Side-chain changes in a minibinder against a WYL domain-containing protein

A methionine projects from a strand of the target, a WYL domain-containing protein from Thermomonosporaceae, into a largely nonpolar site bordered by loops. A 68-residue minibinder lays two helices across this site. All structures and changes in binding described here are computational predictions, not experimental observations.

Target sequence: MADARRHHLAALAYEIEARGLSWRLAGPGESVLHVANPATRRQVMVVAMPTGEGWFYLWAGGGMAEVTQPARAADQIARQLG

Starting binder: HSRETKLKIIRATKKGLKELQQEGREGAAKLKKEGKDSPELAQLYKNFDNSFDELIRNVTGIEKKLEQ

The predicted pose of the binder on its target:
Amino acid sequence: MADARRHHLAALAYEIEARGLSWRLAGPGESVLHVANPATRRQVMVVAMPTGEGWFYLWAGGGMAEVTQPARAADQIARQLG
Amino acid sequence: HSRETKLKIIRATKKGLKELQQEGREGAAKLKKEGKDSPELAQLYKNFDNSFDELIRNVTGIEKKLEQ
């Protein structure tokens, strides 16, 4: 469970970094991905949650995305933080 | 996904968010008990807790809309 969550967050972090955003894992057991746009100083907390129908990324602002598409999630987050 | 499947996803998500929020609260309490907290760390955990509250509110709103 914790290894799978960290794996999904790492996949998203890779795509976040490719878009020029900063990131860090935080919280207990590195369960939260904190993302920031250094240009706008906006930031968001992203979690990965198992649902029985697969894993989803969630973040404030109402965003959800399947973890099978981390690049799409990173695009949505970059737009929100831009 | 069907409306029924969306409800299952949302309810599982809400449960998981509450569980993860509680784990964060317990972790913060443990650090304080061990004398390992700091003003910066305390603020970080408070910000996480507030963010979980927001996510739970959003998911709860989606759940109620799907139940109508």

Each candidate is made from, and compared with, the best design so far, called the baseline. Mutations always refer to the binder.

L20H replaces a helix 1 leucine that rests against target Ser31. The prediction is reduced binding. The model cannot place this candidate reliably, but a polar imidazole may be a poor substitute for leucine's hydrocarbon surface. Leu20 stays.

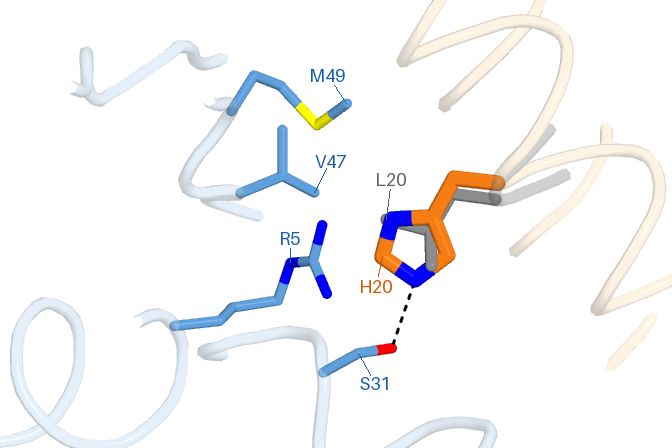
L20H, with the old side chain gray, the new one orange, and target Arg5, Ser31, Val47 and Met49 blue. Dashes in these pictures mark polar contacts in a single prediction; the text counts only contacts that most of the models share.

L17W enlarges a helix 1 leucine that contacts target Met49. The candidate is predicted to be far looser than the baseline and is set aside. No dependable bound arrangement emerges, possibly because the rigid indole needs more room than is available.

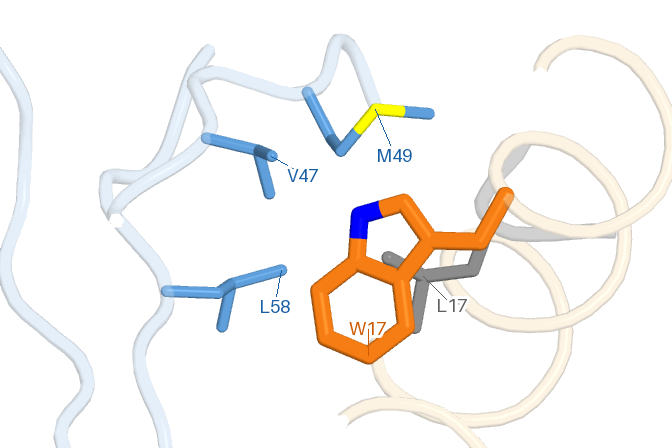
L17W beside target Val47, Met49 and Leu58.

A12E/L17E puts glutamates at helix 1 positions that touch target Thr51 and Met49, respectively. Following these mutations, the binder is expected to bind less tightly, so neither is kept. Its placement is uncertain. Burying charge against methionine is plausibly costly, although either mutation could be responsible.

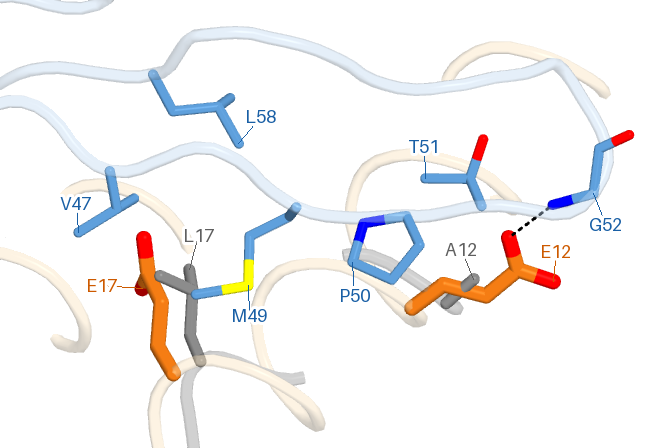
A12E/L17E with target Val47, Met49, Pro50, Thr51, Gly52 and Leu58.

G16L/F52R changes a helix 1 glycine that grazes target Met49 and a helix 2 phenylalanine that covers target Val32, Met45 and Val47. Carrying both, the binder is severely impaired in predicted binding, and the baseline stands. The modelled complex is unreliable. Arginine may bring charge onto a nonpolar patch, leucine may crowd the interface, or both.

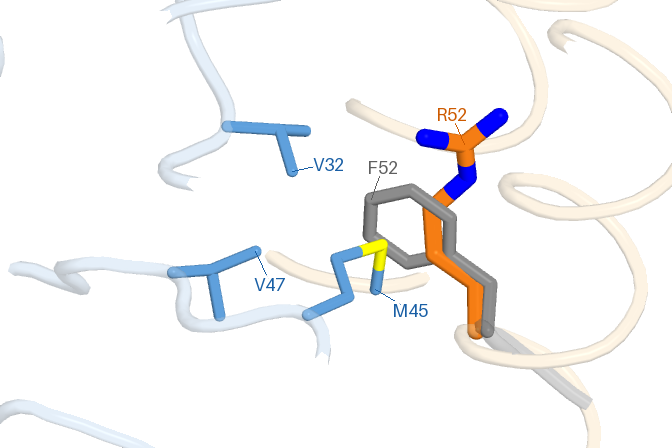
F52R, laid onto the earlier design's pose, with target Val32, Met45 and Val47.

T13I alters a helix 1 threonine that contacts target Leu58. The change greatly increases predicted affinity and enters the baseline. Ile13 keeps that contact and also reaches target Met49, Thr51, Phe56 and Met64. Isoleucine is branched like threonine but has an ethyl group in place of the hydroxyl, which probably fills this hydrophobic patch better. Elsewhere, binder His1 meets target Glu53, and binder Leu20 shifts from target Ser31 to Arg5 and Met49.

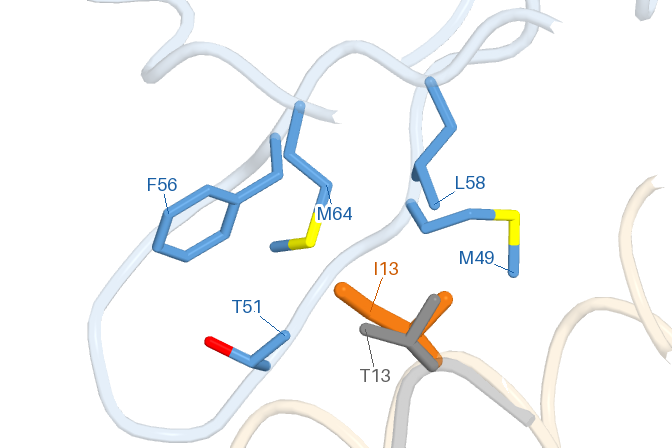
T13I among target Met49, Thr51, Phe56, Leu58 and Met64.

I13W places tryptophan where isoleucine meets the patch around target Phe56 and Leu58. The predicted effect is a large reduction in binding, and Ile13 stays. The candidate has no well-defined placement, suggesting that the patch cannot accommodate a fused ring system.

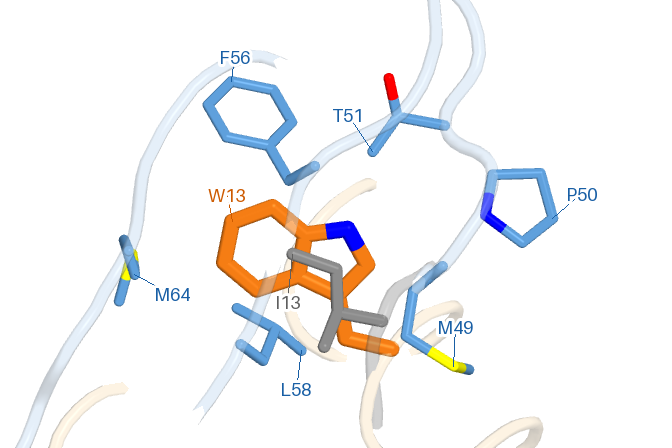
I13W with target Met49, Pro50, Thr51, Phe56, Leu58 and Met64.

Y45F removes the hydroxyl from a helix 2 tyrosine that now only brushes target Pro28. In the model, the candidate is essentially indistinguishable from the baseline and is not adopted. Phe45 makes no persistent target contact, and the hydroxyl appears to contribute little in this design.

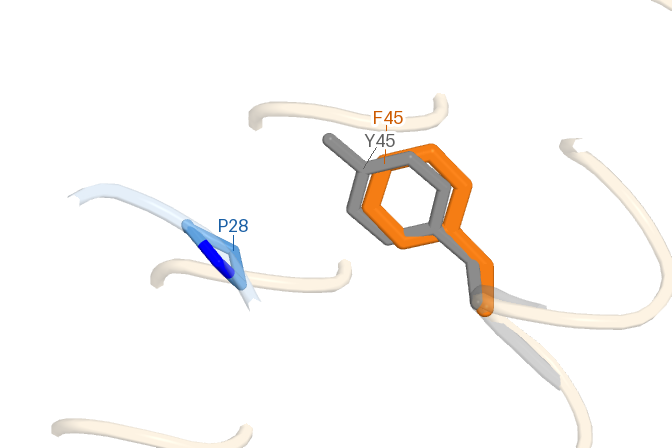
Y45F near target Pro28.

N58F replaces a helix 2 asparagine in marginal contact with target Ala60 and Gly61. With this mutation, the binder is expected to bind about as tightly as the baseline, which is retained. Phe58 lies against target Gly62 and Gly63, and these new contacts do not explain the lack of benefit.

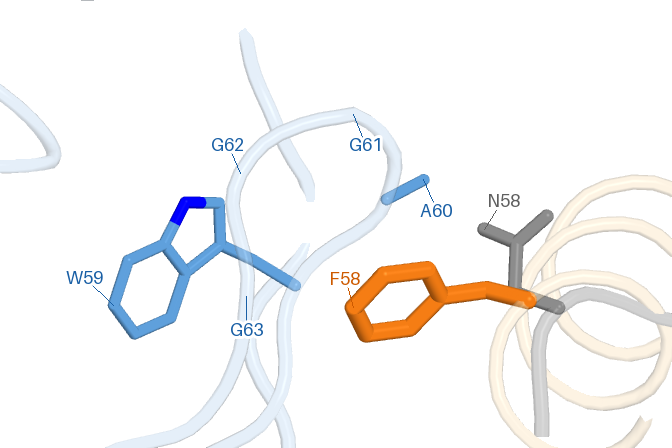
N58F alongside target Trp59, Ala60, Gly61, Gly62 and Gly63.

I13Y substitutes tyrosine for the isoleucine seated among target Met49, Thr51, Phe56, Leu58 and Met64. The change sharply decreases computed affinity and is dropped. As with tryptophan, the binding geometry is unresolved. The position seems to need a compact aliphatic shape, which a large flat ring cannot supply.

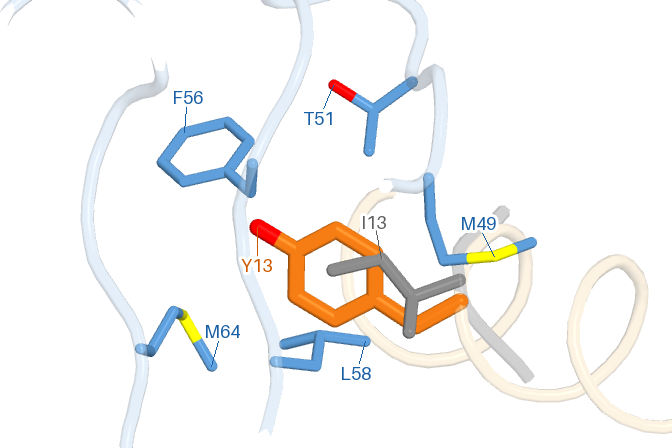
I13Y with target Met49, Thr51, Phe56, Leu58 and Met64.

G27Y adds a side chain at a helix 1 glycine that has no lasting contact with the target. Carrying it, the binder is improved in predicted binding and becomes the baseline. Tyr27 rests on target Pro28, and the favorable pairing of aromatic and proline rings may account for the gain. Binder Tyr45 now touches target Gly27 and hydrogen-bonds to its backbone, while binder Phe48 leaves that residue. Binder Leu20 gains target Val47, and binder Ile10 loses target Met64.

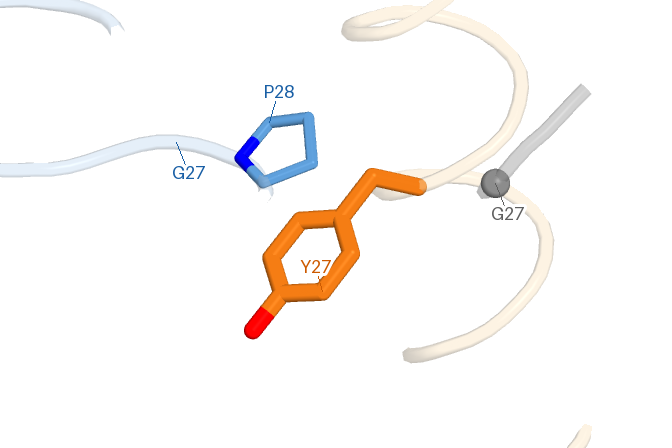
Binder mutation G27Y beside target Gly27 and Pro28.

G16L/S51M changes the glycine that skims target Met49 and a helix 2 serine that contacts target Met45. The prediction is greatly reduced binding, so the baseline holds. Leu16 reaches target Pro50, and Met51 stays on target Met45. Among other shifts, binder His1, Ile9 and Leu20 lose target Glu53, Thr51 and Arg5, respectively. Leucine may displace helix 1, but the two effects are not separated.

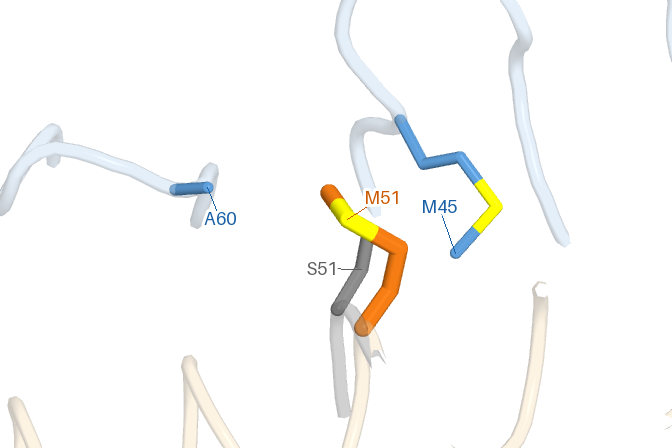
S51M with target Met45 and Ala60.

G16M alone replaces that same glycine next to target Met49. The candidate is modelled as much looser than the baseline and is discarded. Met16 contacts target Met49 and Pro50, but binder Ile13 loses target Met49. Glycine probably allows a close approach of the helix that even a flexible side chain obstructs.

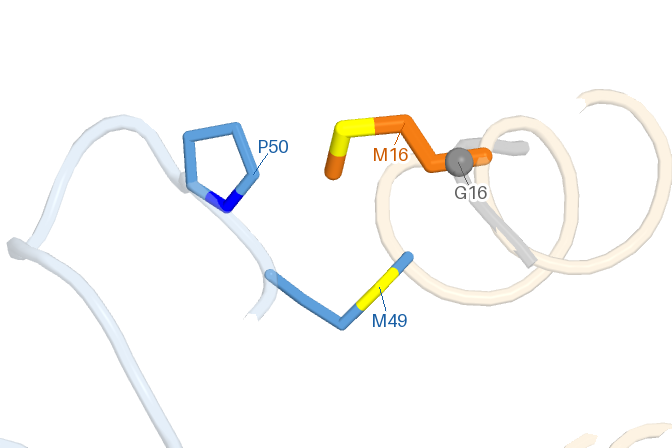
G16M beside target Met49 and Pro50.

L17I/E54Y alters the leucine on target Met49 and a helix 2 glutamate on target Ala60. After these mutations, the binder is expected to bind less tightly, and both are left behind. Each new residue keeps its predecessor's partner, so the contacts do not explain the loss.

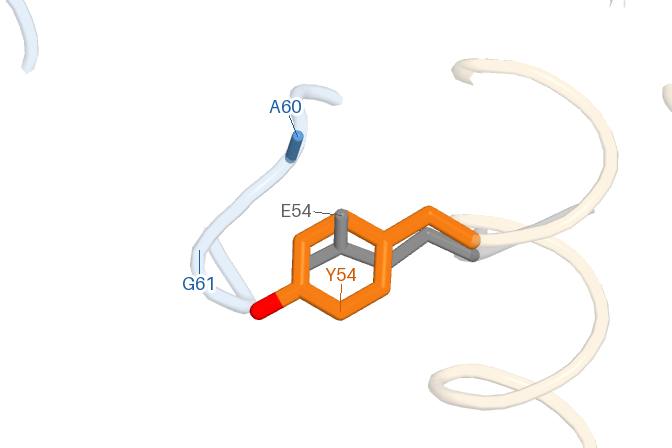
E54Y near target Ala60 and Gly61.

L44E introduces a negative charge at a helix 2 leucine that lightly contacts target Arg24. Relative to the baseline, the binder is about unchanged in predicted binding, and Leu44 stays. Glu44 forms a salt bridge with target Arg24. Binder Tyr45 gains target Pro28 but loses its hydrogen bond, and binder Leu20 loses target Val47. These losses, or the cost of stripping water from the charges, may offset the bridge.

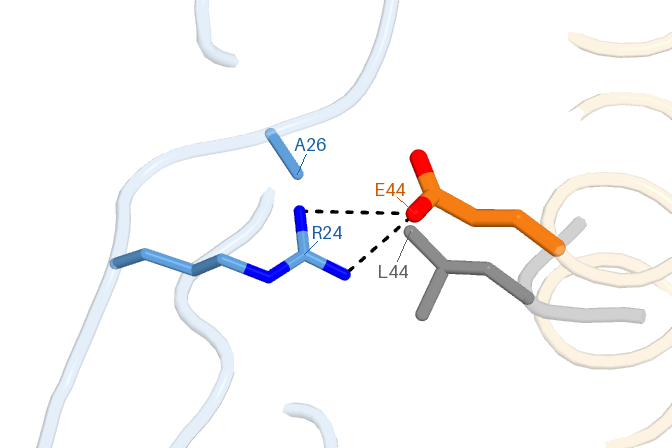
L44E with target Arg24 and Ala26.

L55A shortens a helix 2 leucine lying against target Trp59 and Ala60. The change strongly decreases predicted affinity and is not kept. Ala55 has no sustained target contact, and binder His1, Ile9 and Tyr45 also lose interactions. Leucine's reach probably helps seat the binder as a whole.

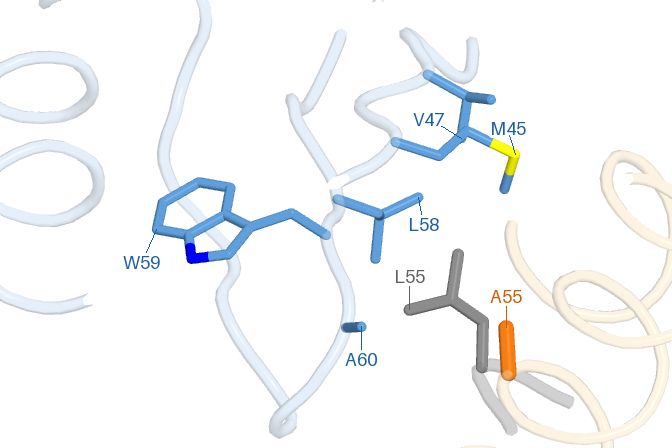
L55A among target Met45, Val47, Leu58, Trp59 and Ala60.

G24L/N58W replaces a helix 1 glycine that just reaches target Pro28 and an asparagine that now lacks a stable target contact. The prediction is enhanced binding, and both mutations enter the baseline. Leu24 meets target Pro28 and Val32, while Trp58 spans target Gly62, Gly63 and Met64. Binder Tyr27 gains target Gly27, and binder Leu20 loses target Arg5. Added nonpolar coverage is a likely cause, although neither mutation can be credited individually.

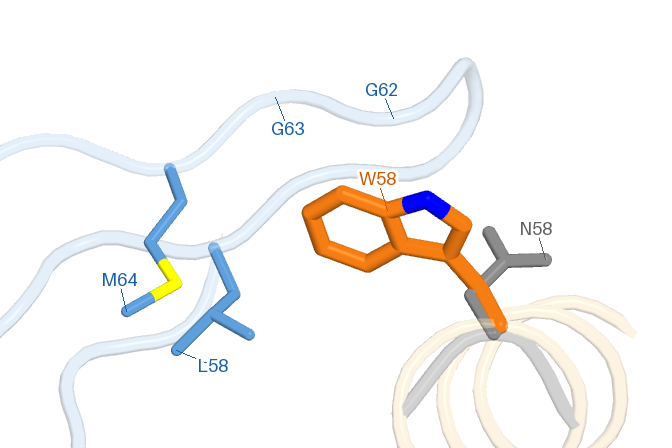
N58W with target Leu58, Gly62, Gly63 and Met64.

H1P/W58F changes the N-terminal histidine on target Glu53 and the tryptophan on target Gly62, Gly63 and Met64. The candidate is predicted to be much the same as the baseline and does not replace it. Pro1 has no consistent target partner, Phe58 keeps only target Gly62, and binder Leu55 loses target Ala60. The lost contacts seem to matter little, unless the mutations compensate for each other.

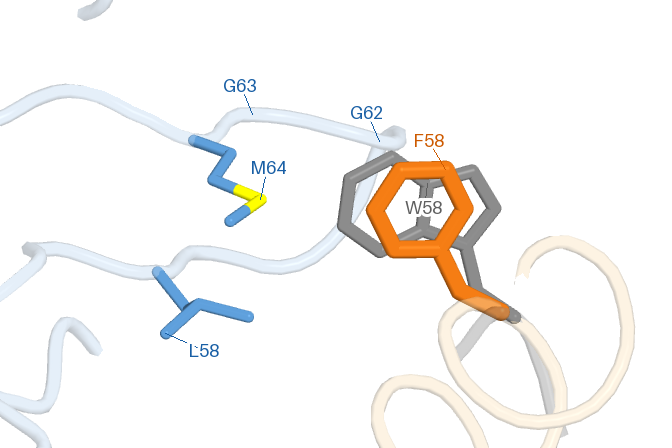
W58F with target Leu58, Gly62, Gly63 and Met64.

The best design overall carries T13I/G24L/G27Y/N58W. It is predicted to bind far better than the starting binder, and its interface is modelled with confidence.

Final binder: HSRETKLKIIRAIKKGLKELQQELREYAAKLKKEGKDSPELAQLYKNFDNSFDELIRWVTGIEKKLEQ

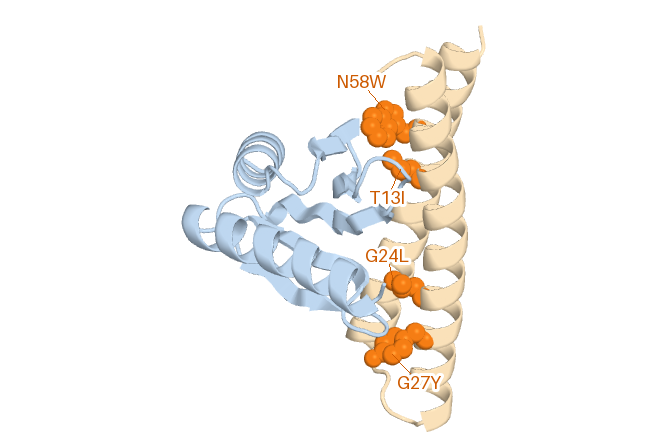
The whole final complex, with the target pale blue, the binder pale orange and the side chains that differ from the start as orange spheres.

Against this target, the predictions favor nonpolar side chains matched closely to the available space. On binder helix 1, this means isoleucine at 13 for the patch around target Met49, Phe56 and Leu58, glycine at 16, and leucines at 17 and 20. On helix 2, it means leucine at 55 against target Leu58, Trp59 and Ala60. Binder Phe48 and Phe52 cover the strands around target Met45, though neither is varied alone.

At the edges, the predictions favor binder Tyr27 against target Pro28, and Leu24 together with an aromatic residue at 58. A salt bridge from binder position 44 brings no net predicted gain. The changes to avoid are large rings at 13 or 17, a bulky side chain at 16, histidine at 20, truncation at 55 and, less certainly, charges facing the hydrophobic center of the site.